# Fitting a nanobody to the helical face of a YCII-related protein

The surface this nanobody covers on its target, a YCII-related domain-containing protein, is a largely nonpolar helical face with a stretch of strand beside it. Small alanine and glycine residues leave shallow spots among bulkier tryptophan, methionine and valine side chains.

Target sequence: MQYMLIFRETDTEFGLRDDPAKAPAYWASWMAYVGALNQAGIVVSGAGLQPPHTATMVRMRDGRRQVQDGPHPDTKEQLGGYFVIDVPDLDAALDWAARSPASAYGSTEVRPVLPPPTQPAG

Starting nanobody: QWQLVESGGGLVQAGGSLRLSCTASGFTVSDFWMGWYRQTAGNEREWVAFIFDNGGTEYADSVKGRFTISRDNAKNTVYLQMNSLKPEDTAVYYCAALDPRRFSIFHWGQGTPVTVSS

Numbering is sequential along each chain and follows no antibody scheme. All structures and binding effects here, however plausible, are computed and have not been measured.

At the start, the binder's CDR2 loop covers target Pro24 and Ala25, and all three CDRs meet at target Met31. CDR3 continues over target Val34 and Gly35, while the framework reaches target Gln39. Every substitution is in the binder, and each variant is built from and compared with the current lead, the best design so far.

## The loops around the helix

The first variant combines Phe50Arg, Phe52Tyr and Ser104Ala. In the starting design, Phe50 rests on target Met31, Phe52 on target Pro24, and Ser104 grazes target Gly46 and Phe83. The result is a predicted loss, so the starting design stays. No reliable pose emerges. A charged arginine against a nonpolar surface is a plausible cause, though the three substitutions cannot be separated.

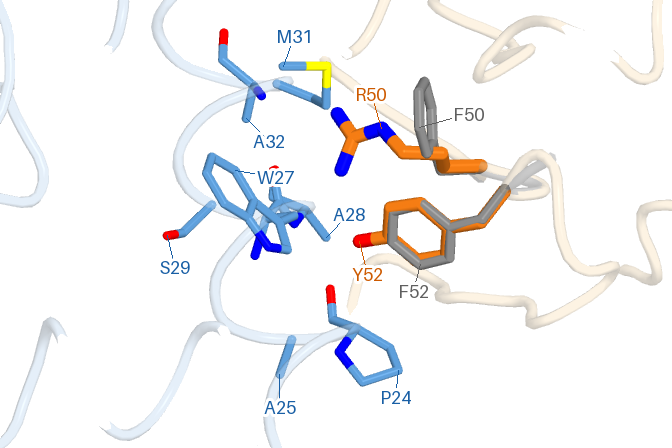
Phe50Arg and Phe52Tyr laid onto the earlier pose near target Pro24, Ala28 and Met31, with old side chains gray, new ones orange and target residues blue. The close-ups each come from a single predicted structure, whose polar contacts are dashed; the description keeps to bonds found in a majority of the models.

Phe106Tyr adds a hydroxyl to a CDR3 ring that lies on target Val34 and Gly35. Predicted binding is essentially unchanged, and the substitution is not kept. The tyrosine finds no lasting partner and binder Phe103 leaves target Trp27 and Met31, but binder Pro100 takes up those residues and binder Phe50 reaches target Ala28. These shifts may offset one another.

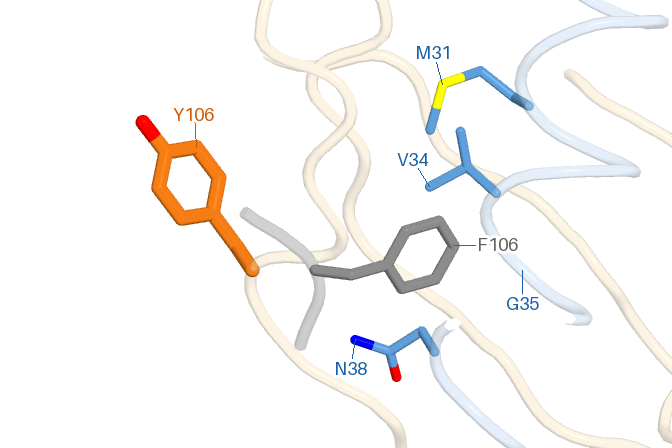
Phe106Tyr beside target Val34, Gly35 and Asn38.

Next come Trp33Phe, Arg101Glu and Phe103Tyr. Trp33 in CDR1 touches target Trp27 and Met31. In CDR3, Arg101 has no stable contact, while Phe103 spans target Trp27, Trp30, Met31, Val34 and Gly48. Together they give a large predicted gain, and this variant becomes the current lead.

Phe33 keeps the tryptophan's partners, Glu101 stays free, and Tyr103 touches target Trp27 and Phe83. In CDR2, Phe50 and Phe52 both gain target Ala28, and Phe50 also gains target Ala32. A smaller ring at position 33 may let CDR2 settle closer, but no substitution is tested alone.

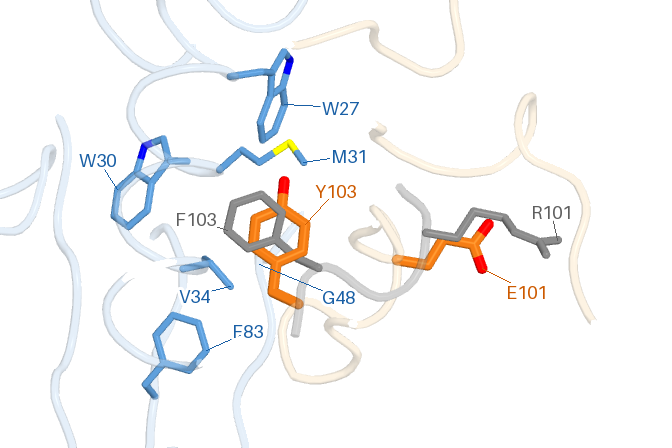
Phe103Tyr and Arg101Glu, with target Trp27, Trp30, Val34 and Phe83.

Phe106His changes a ring that now covers target Val34, Gly35 and Asn38. It is expected to reduce affinity sharply and is dropped. The complex cannot be modelled with confidence. Histidine is smaller and more polar than either phenylalanine or tyrosine, so it probably offers this patch too little nonpolar surface.

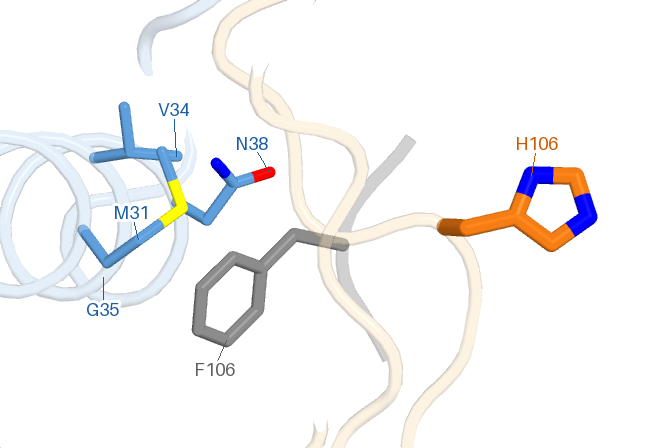
Phe106His near target Val34, Gly35 and Asn38.

Phe33Trp, Phe52Pro and Phe106Trp alter one ring in each CDR. Phe33 contacts target Trp27 and Met31; Phe52, target Pro24, Trp27 and Ala28; and Phe106, target Val34, Gly35 and Asn38. This variant is a far poorer predicted binder and is set aside, with no dependable pose. Proline removes an aromatic face and constrains the backbone, while the tryptophans may crowd the helix.

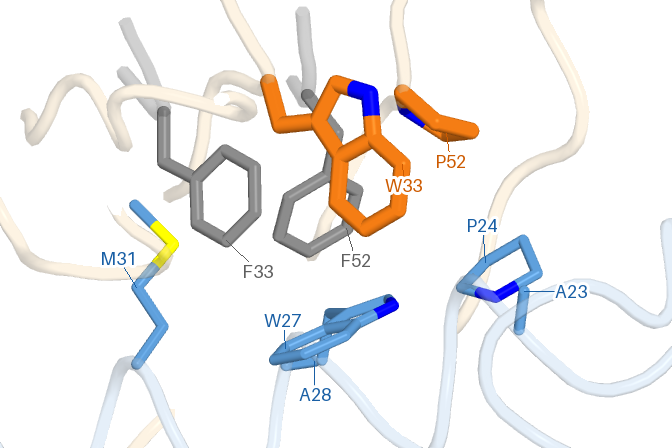
Phe52Pro and Phe33Trp near target Pro24, Trp27, Ala28 and Met31.

## The central patch and the neighbouring strand

Another variant carries Phe33Leu, Leu98Met and Ser104His. Phe33 sits against target Trp27 and Met31, while in CDR3 Leu98 meets target Met31 and Val34, and Ser104 meets target Ser45. A predicted loss leaves the current lead in place.

Met98 keeps the same partners, and His104 forms a hydrogen bond to the backbone of target Gly46. However, Leu33 no longer reaches target Trp27, and binder Phe50 loses target Ala32. The lost packing may outweigh the new bond.

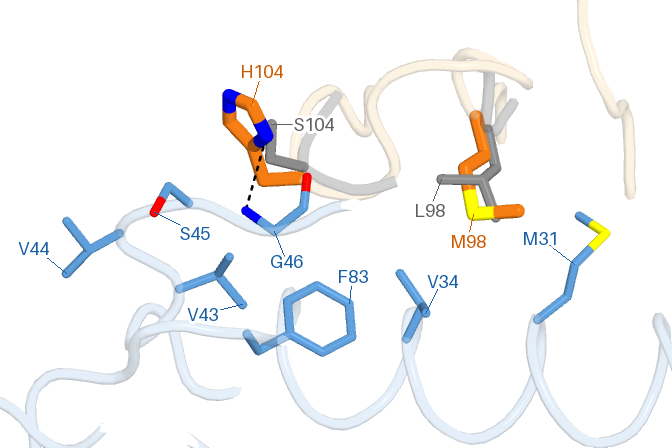
Ser104His and Leu98Met with target Met31, Val34, Ser45 and Gly46.

Tyr103Phe removes the hydroxyl from the ring touching target Trp27 and Phe83. The substitution is expected to enhance affinity and is carried forward, alongside Phe33 and Glu101. Phe103 holds both partners and adds target Val34. This nonpolar site probably suits a plain ring because burying a hydroxyl costs its interactions with water. The earlier predicted gain thus seems to come despite Tyr103.

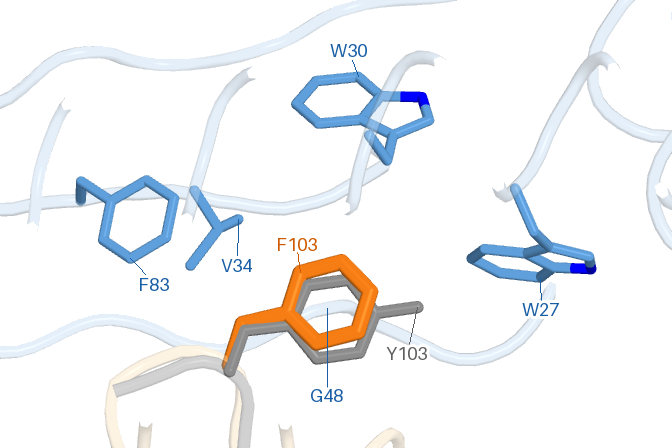
Tyr103Phe among target Trp27, Trp30, Val34 and Phe83.

Phe50Ile, Leu98Ile and Phe103Val introduce side chains that branch close to the backbone. Phe50 covers target Ala28, Met31 and Ala32; Leu98, target Met31 and Val34; and Phe103, target Trp27, Val34 and Phe83. The predicted loss is large, and none is kept. With the pose uncertain, one can only infer that nonpolar character is not enough without the right reach and shape.

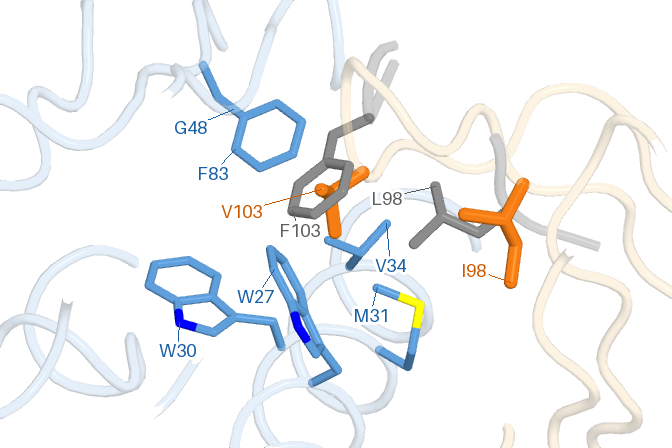
Phe103Val and Leu98Ile near target Trp27, Met31, Val34 and Phe83.

Phe33Ile, Glu58Asp and Ser104Met follow. Phe33 lies on target Trp27 and Met31, and Glu58 in CDR2 on target Ala25 and Ala28. Ser104 fits against target Ser45 and Gly46, hydrogen bonding to the latter's backbone. Predicted affinity falls steeply, so the current lead stands. No convincing pose is found. Shorter side chains at 33 and 58 could leave gaps, and methionine may be awkward beside the strand.

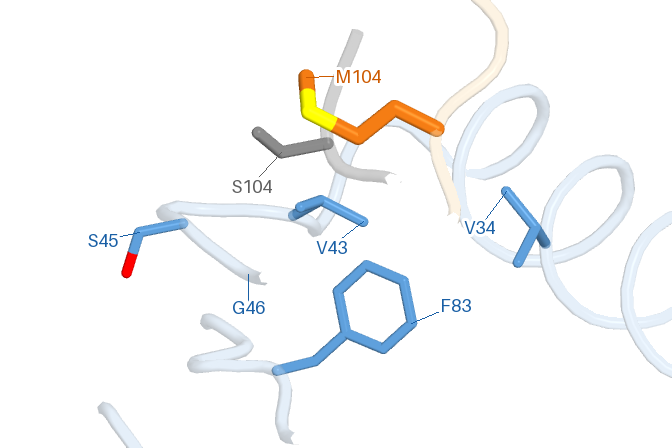
Ser104Met beside target Val43, Ser45, Gly46 and Phe83.

Glu58Phe, Leu98Ile and Phe106Tyr run along the helix, replacing contacts with target Ala25 and Ala28, with Met31 and Val34, and with Val34, Gly35 and Asn38, respectively. They make a much poorer predicted binder, which is discarded without a trustworthy pose. Phe106Tyr alone is neutral in the starting design, which casts suspicion on the other two, although its surroundings now differ.

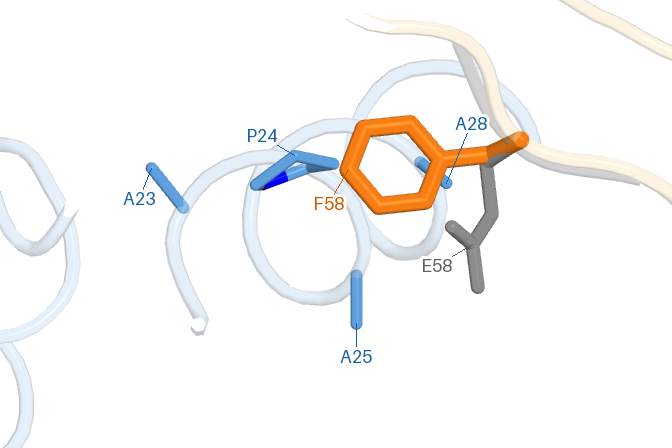
Glu58Phe laid onto the earlier pose near target Pro24, Ala25 and Ala28.

## CDR3 around target Asn38

Asn54Asp and Glu101Arg change loop residues with no lasting target contact, while the accompanying Phe106Met replaces the ring on target Val34, Gly35 and Asn38. This variant is a better predicted binder, and all three substitutions enter the current lead.

Met106 touches target Met31, Val34 and Asn38, and its backbone hydrogen bonds to that asparagine. Binder Phe103 moves from target Phe83 to Trp30, and binder Ser104 picks up target Phe83. In the framework, Glu44 loses its salt bridge to target Arg99 and Trp108 leaves target Gly35. Flexible methionine may follow the helix better than a rigid ring, though the charge changes could also contribute.

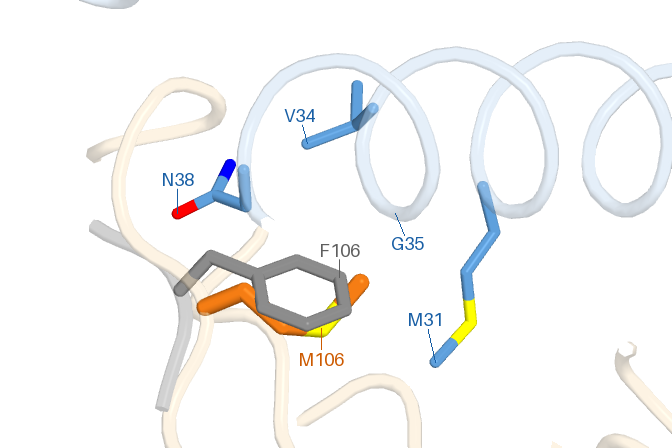
Phe106Met with target Met31, Val34, Gly35 and Asn38.

Asp54Asn, Ser104Ala and Ile105Arg are tried together. Asp54 has no settled partner, and Ile105 only brushes target Asn38. Ser104 touches target Ser45, Gly46 and Phe83, and its backbone hydrogen bonds to target Asn38. Predicted affinity holds about level, and the current lead is retained. Ala104 keeps the backbone bond and target Gly46, suggesting that the serine hydroxyl is dispensable. Arg105 remains peripheral.

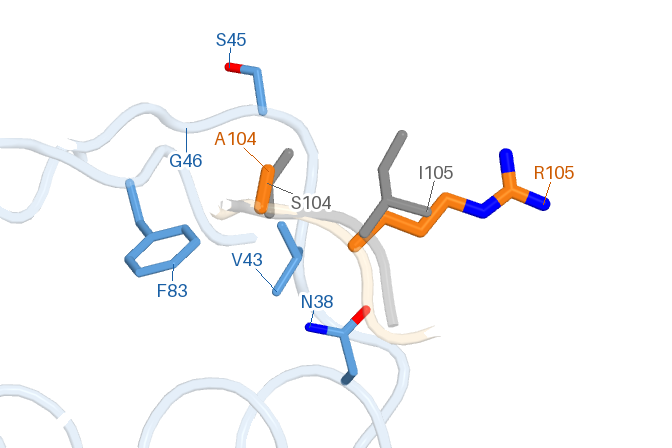
Ser104Ala and Ile105Arg near target Asn38, Ser45, Gly46 and Phe83.

Val29Ile, at a CDR1 position with no regular contact, joins Ile105Arg and Met106Phe. Ile105 skims target Asn38, while Met106 engages target Met31, Val34 and Asn38. The combination is expected to reduce affinity and is not adopted.

Ile29 and Arg105 make no lasting contact. Phe106 covers the methionine's partners plus target Gly35, but lacks its backbone hydrogen bond. Binder Ser104 loses target Gly46 and Phe83, and binder Phe103 swaps target Trp30 for Phe83. This fits the idea that methionine seats the loop better, without isolating it.

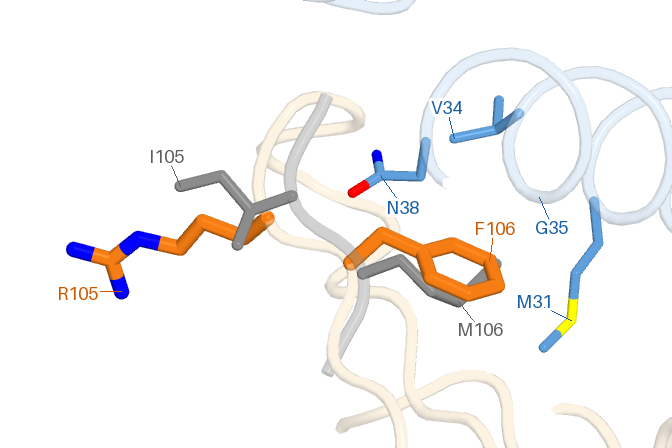
Met106Phe and Ile105Arg beside target Met31, Val34 and Asn38.

Thr28Ala, at another CDR1 position without a stable partner, accompanies Ser104Ala and Ile105Arg. Ser104 again starts against the target's strand and Phe83, with Ile105 at the edge of target Asn38. There is no appreciable predicted change, so the current lead remains. Ala104 again preserves the backbone bond to target Asn38 and contact with target Gly46, while Arg105 hardly engages. The pair appears to be tolerated.

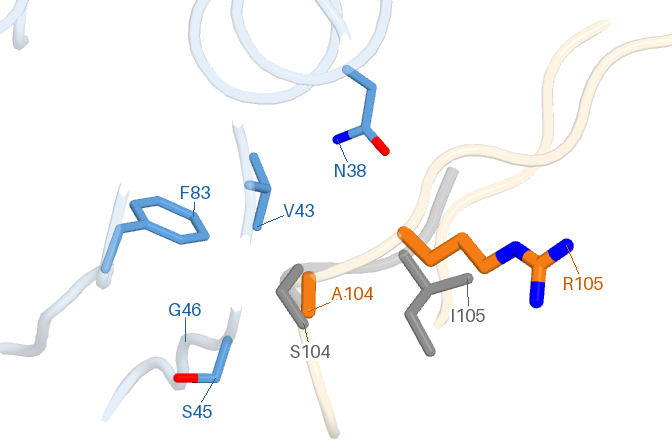
Ser104Ala and Ile105Arg with target Asn38, Val43, Ser45 and Gly46.

## Along the helix from CDR2 to CDR3

Phe33Tyr, Thr57Phe and Glu58Leu address the early turns of the helix. Phe33 contacts target Trp27 and Met31, Thr57 just reaches target Pro24, and Glu58 lies along target Pro24, Ala25 and Ala28. A large predicted loss rules the variant out, and its placement is unresolved. An added hydroxyl at 33, extra bulk at 57 or the removal of glutamate could each be responsible.

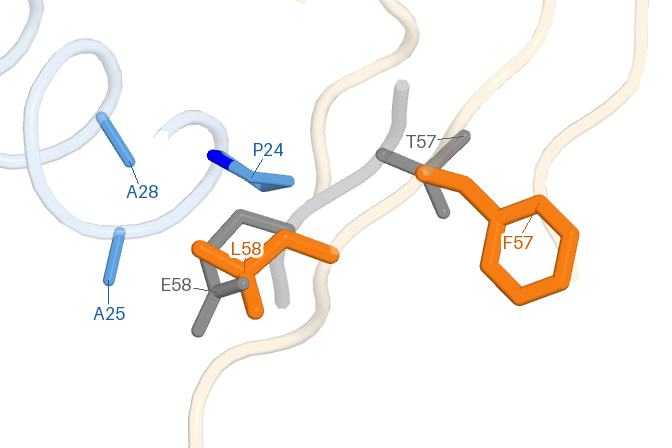
Glu58Leu and Thr57Phe near target Pro24, Ala25 and Ala28.

Phe50His, Ala96Ser and Leu98Ile surround target Met31. Ala96 touches it lightly, Phe50 covers it with target Ala28 and Ala32, and Leu98 with target Val34. The set is expected to reduce affinity greatly and is rejected. No firm pose explains why, but added polarity around the methionine is plausibly costly. Leu98Ile also recurs in large predicted losses, though never alone.

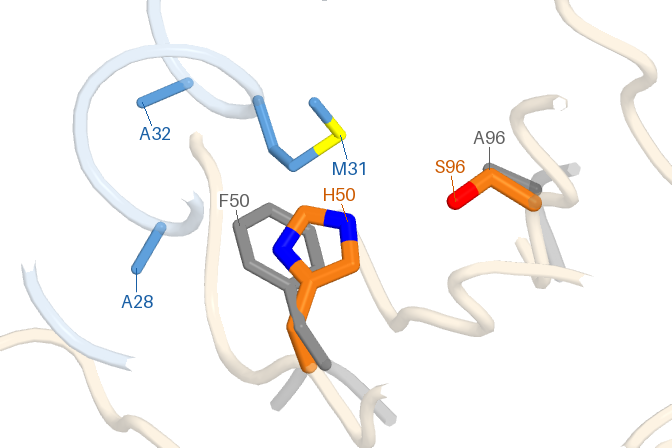
Phe50His and Ala96Ser beside target Ala28, Met31 and Ala32.

Phe50Tyr and Glu58Trp enlarge CDR2 residues that between them cover target Pro24, Ala25, Ala28, Met31 and Ala32. With them, Met106Asn shortens the side chain on target Met31, Val34 and Asn38. The outcome is a far poorer predicted binder, and the current lead is unchanged. Lacking a clear pose, crowding in CDR2 and a polar amide at 106 both remain possible causes.

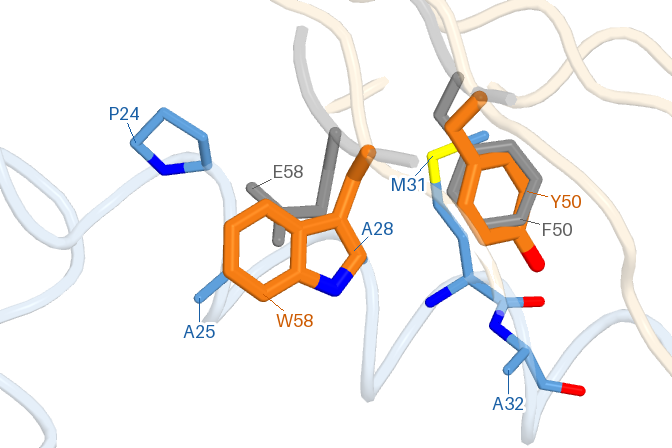
Phe50Tyr and Glu58Trp with target Pro24, Ala28, Met31 and Ala32.

Ser104Ala and Ile105Arg now appear with Met106Ile. Ser104 adjoins the target's strand, Ile105 grazes target Asn38, and Met106 lies across target Met31, Val34 and Asn38. The predicted loss is severe, and the variant, which has no reliable pose, is dropped. Because the first two substitutions are tolerated in other variants, Met106Ile is the likely cause. Isoleucine is nonpolar, but its short, branched shape may not fit where methionine or a six-membered ring can.

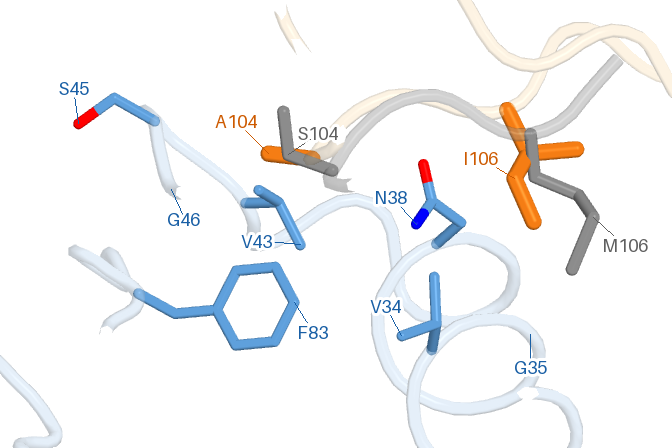
Ser104Ala and Met106Ile near target Val34, Asn38, Gly46 and Phe83.

## The whole interface

The best design carries Trp33Phe, Asn54Asp and Phe106Met, with positions 101 and 103 back at their starting residues. It is a far better predicted binder than the start, and its interface is modelled with confidence.

Final nanobody: QWQLVESGGGLVQAGGSLRLSCTASGFTVSDFFMGWYRQTAGNEREWVAFIFDDGGTEYADSVKGRFTISRDNAKNTVYLQMNSLKPEDTAVYYCAALDPRRFSIMHWGQGTPVTVSS

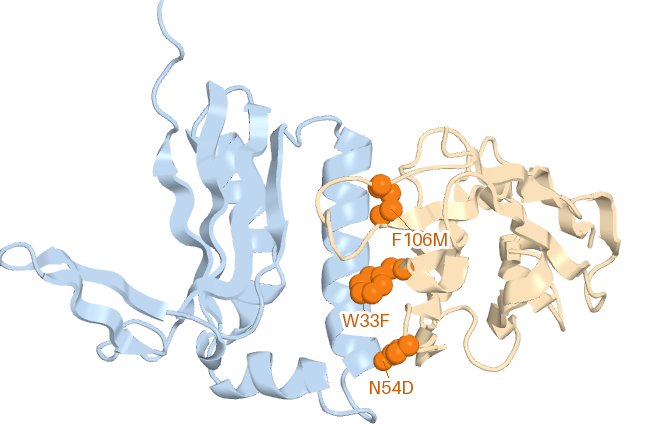
The final complex, with the target pale blue, the binder pale orange and side chains that differ from the start as orange spheres.

The predictions favor a closely fitted nonpolar cover over target Trp27, Ala28, Met31 and Val34. On the binder, that means phenylalanine at 33, 50, 52 and 103, leucine at 98 and flexible methionine at 106. Binder Glu58 lines the start of the helix, while the backbones of binder residues 104 and 106 hydrogen bond to target Asn38. A small serine or alanine suits position 104, and positions 28, 54 and 105 appear tolerant.

Single substitutions argue against tyrosine at 103 and histidine at 106. Less directly, the combined variants caution against polar groups at 50, bulk at 104, replacing Glu58, and isoleucine or valine at the central contacts. Overall, the predictions favor plain rings and well-fitted nonpolar chains along the helix, with a small residue where CDR3 meets the strand.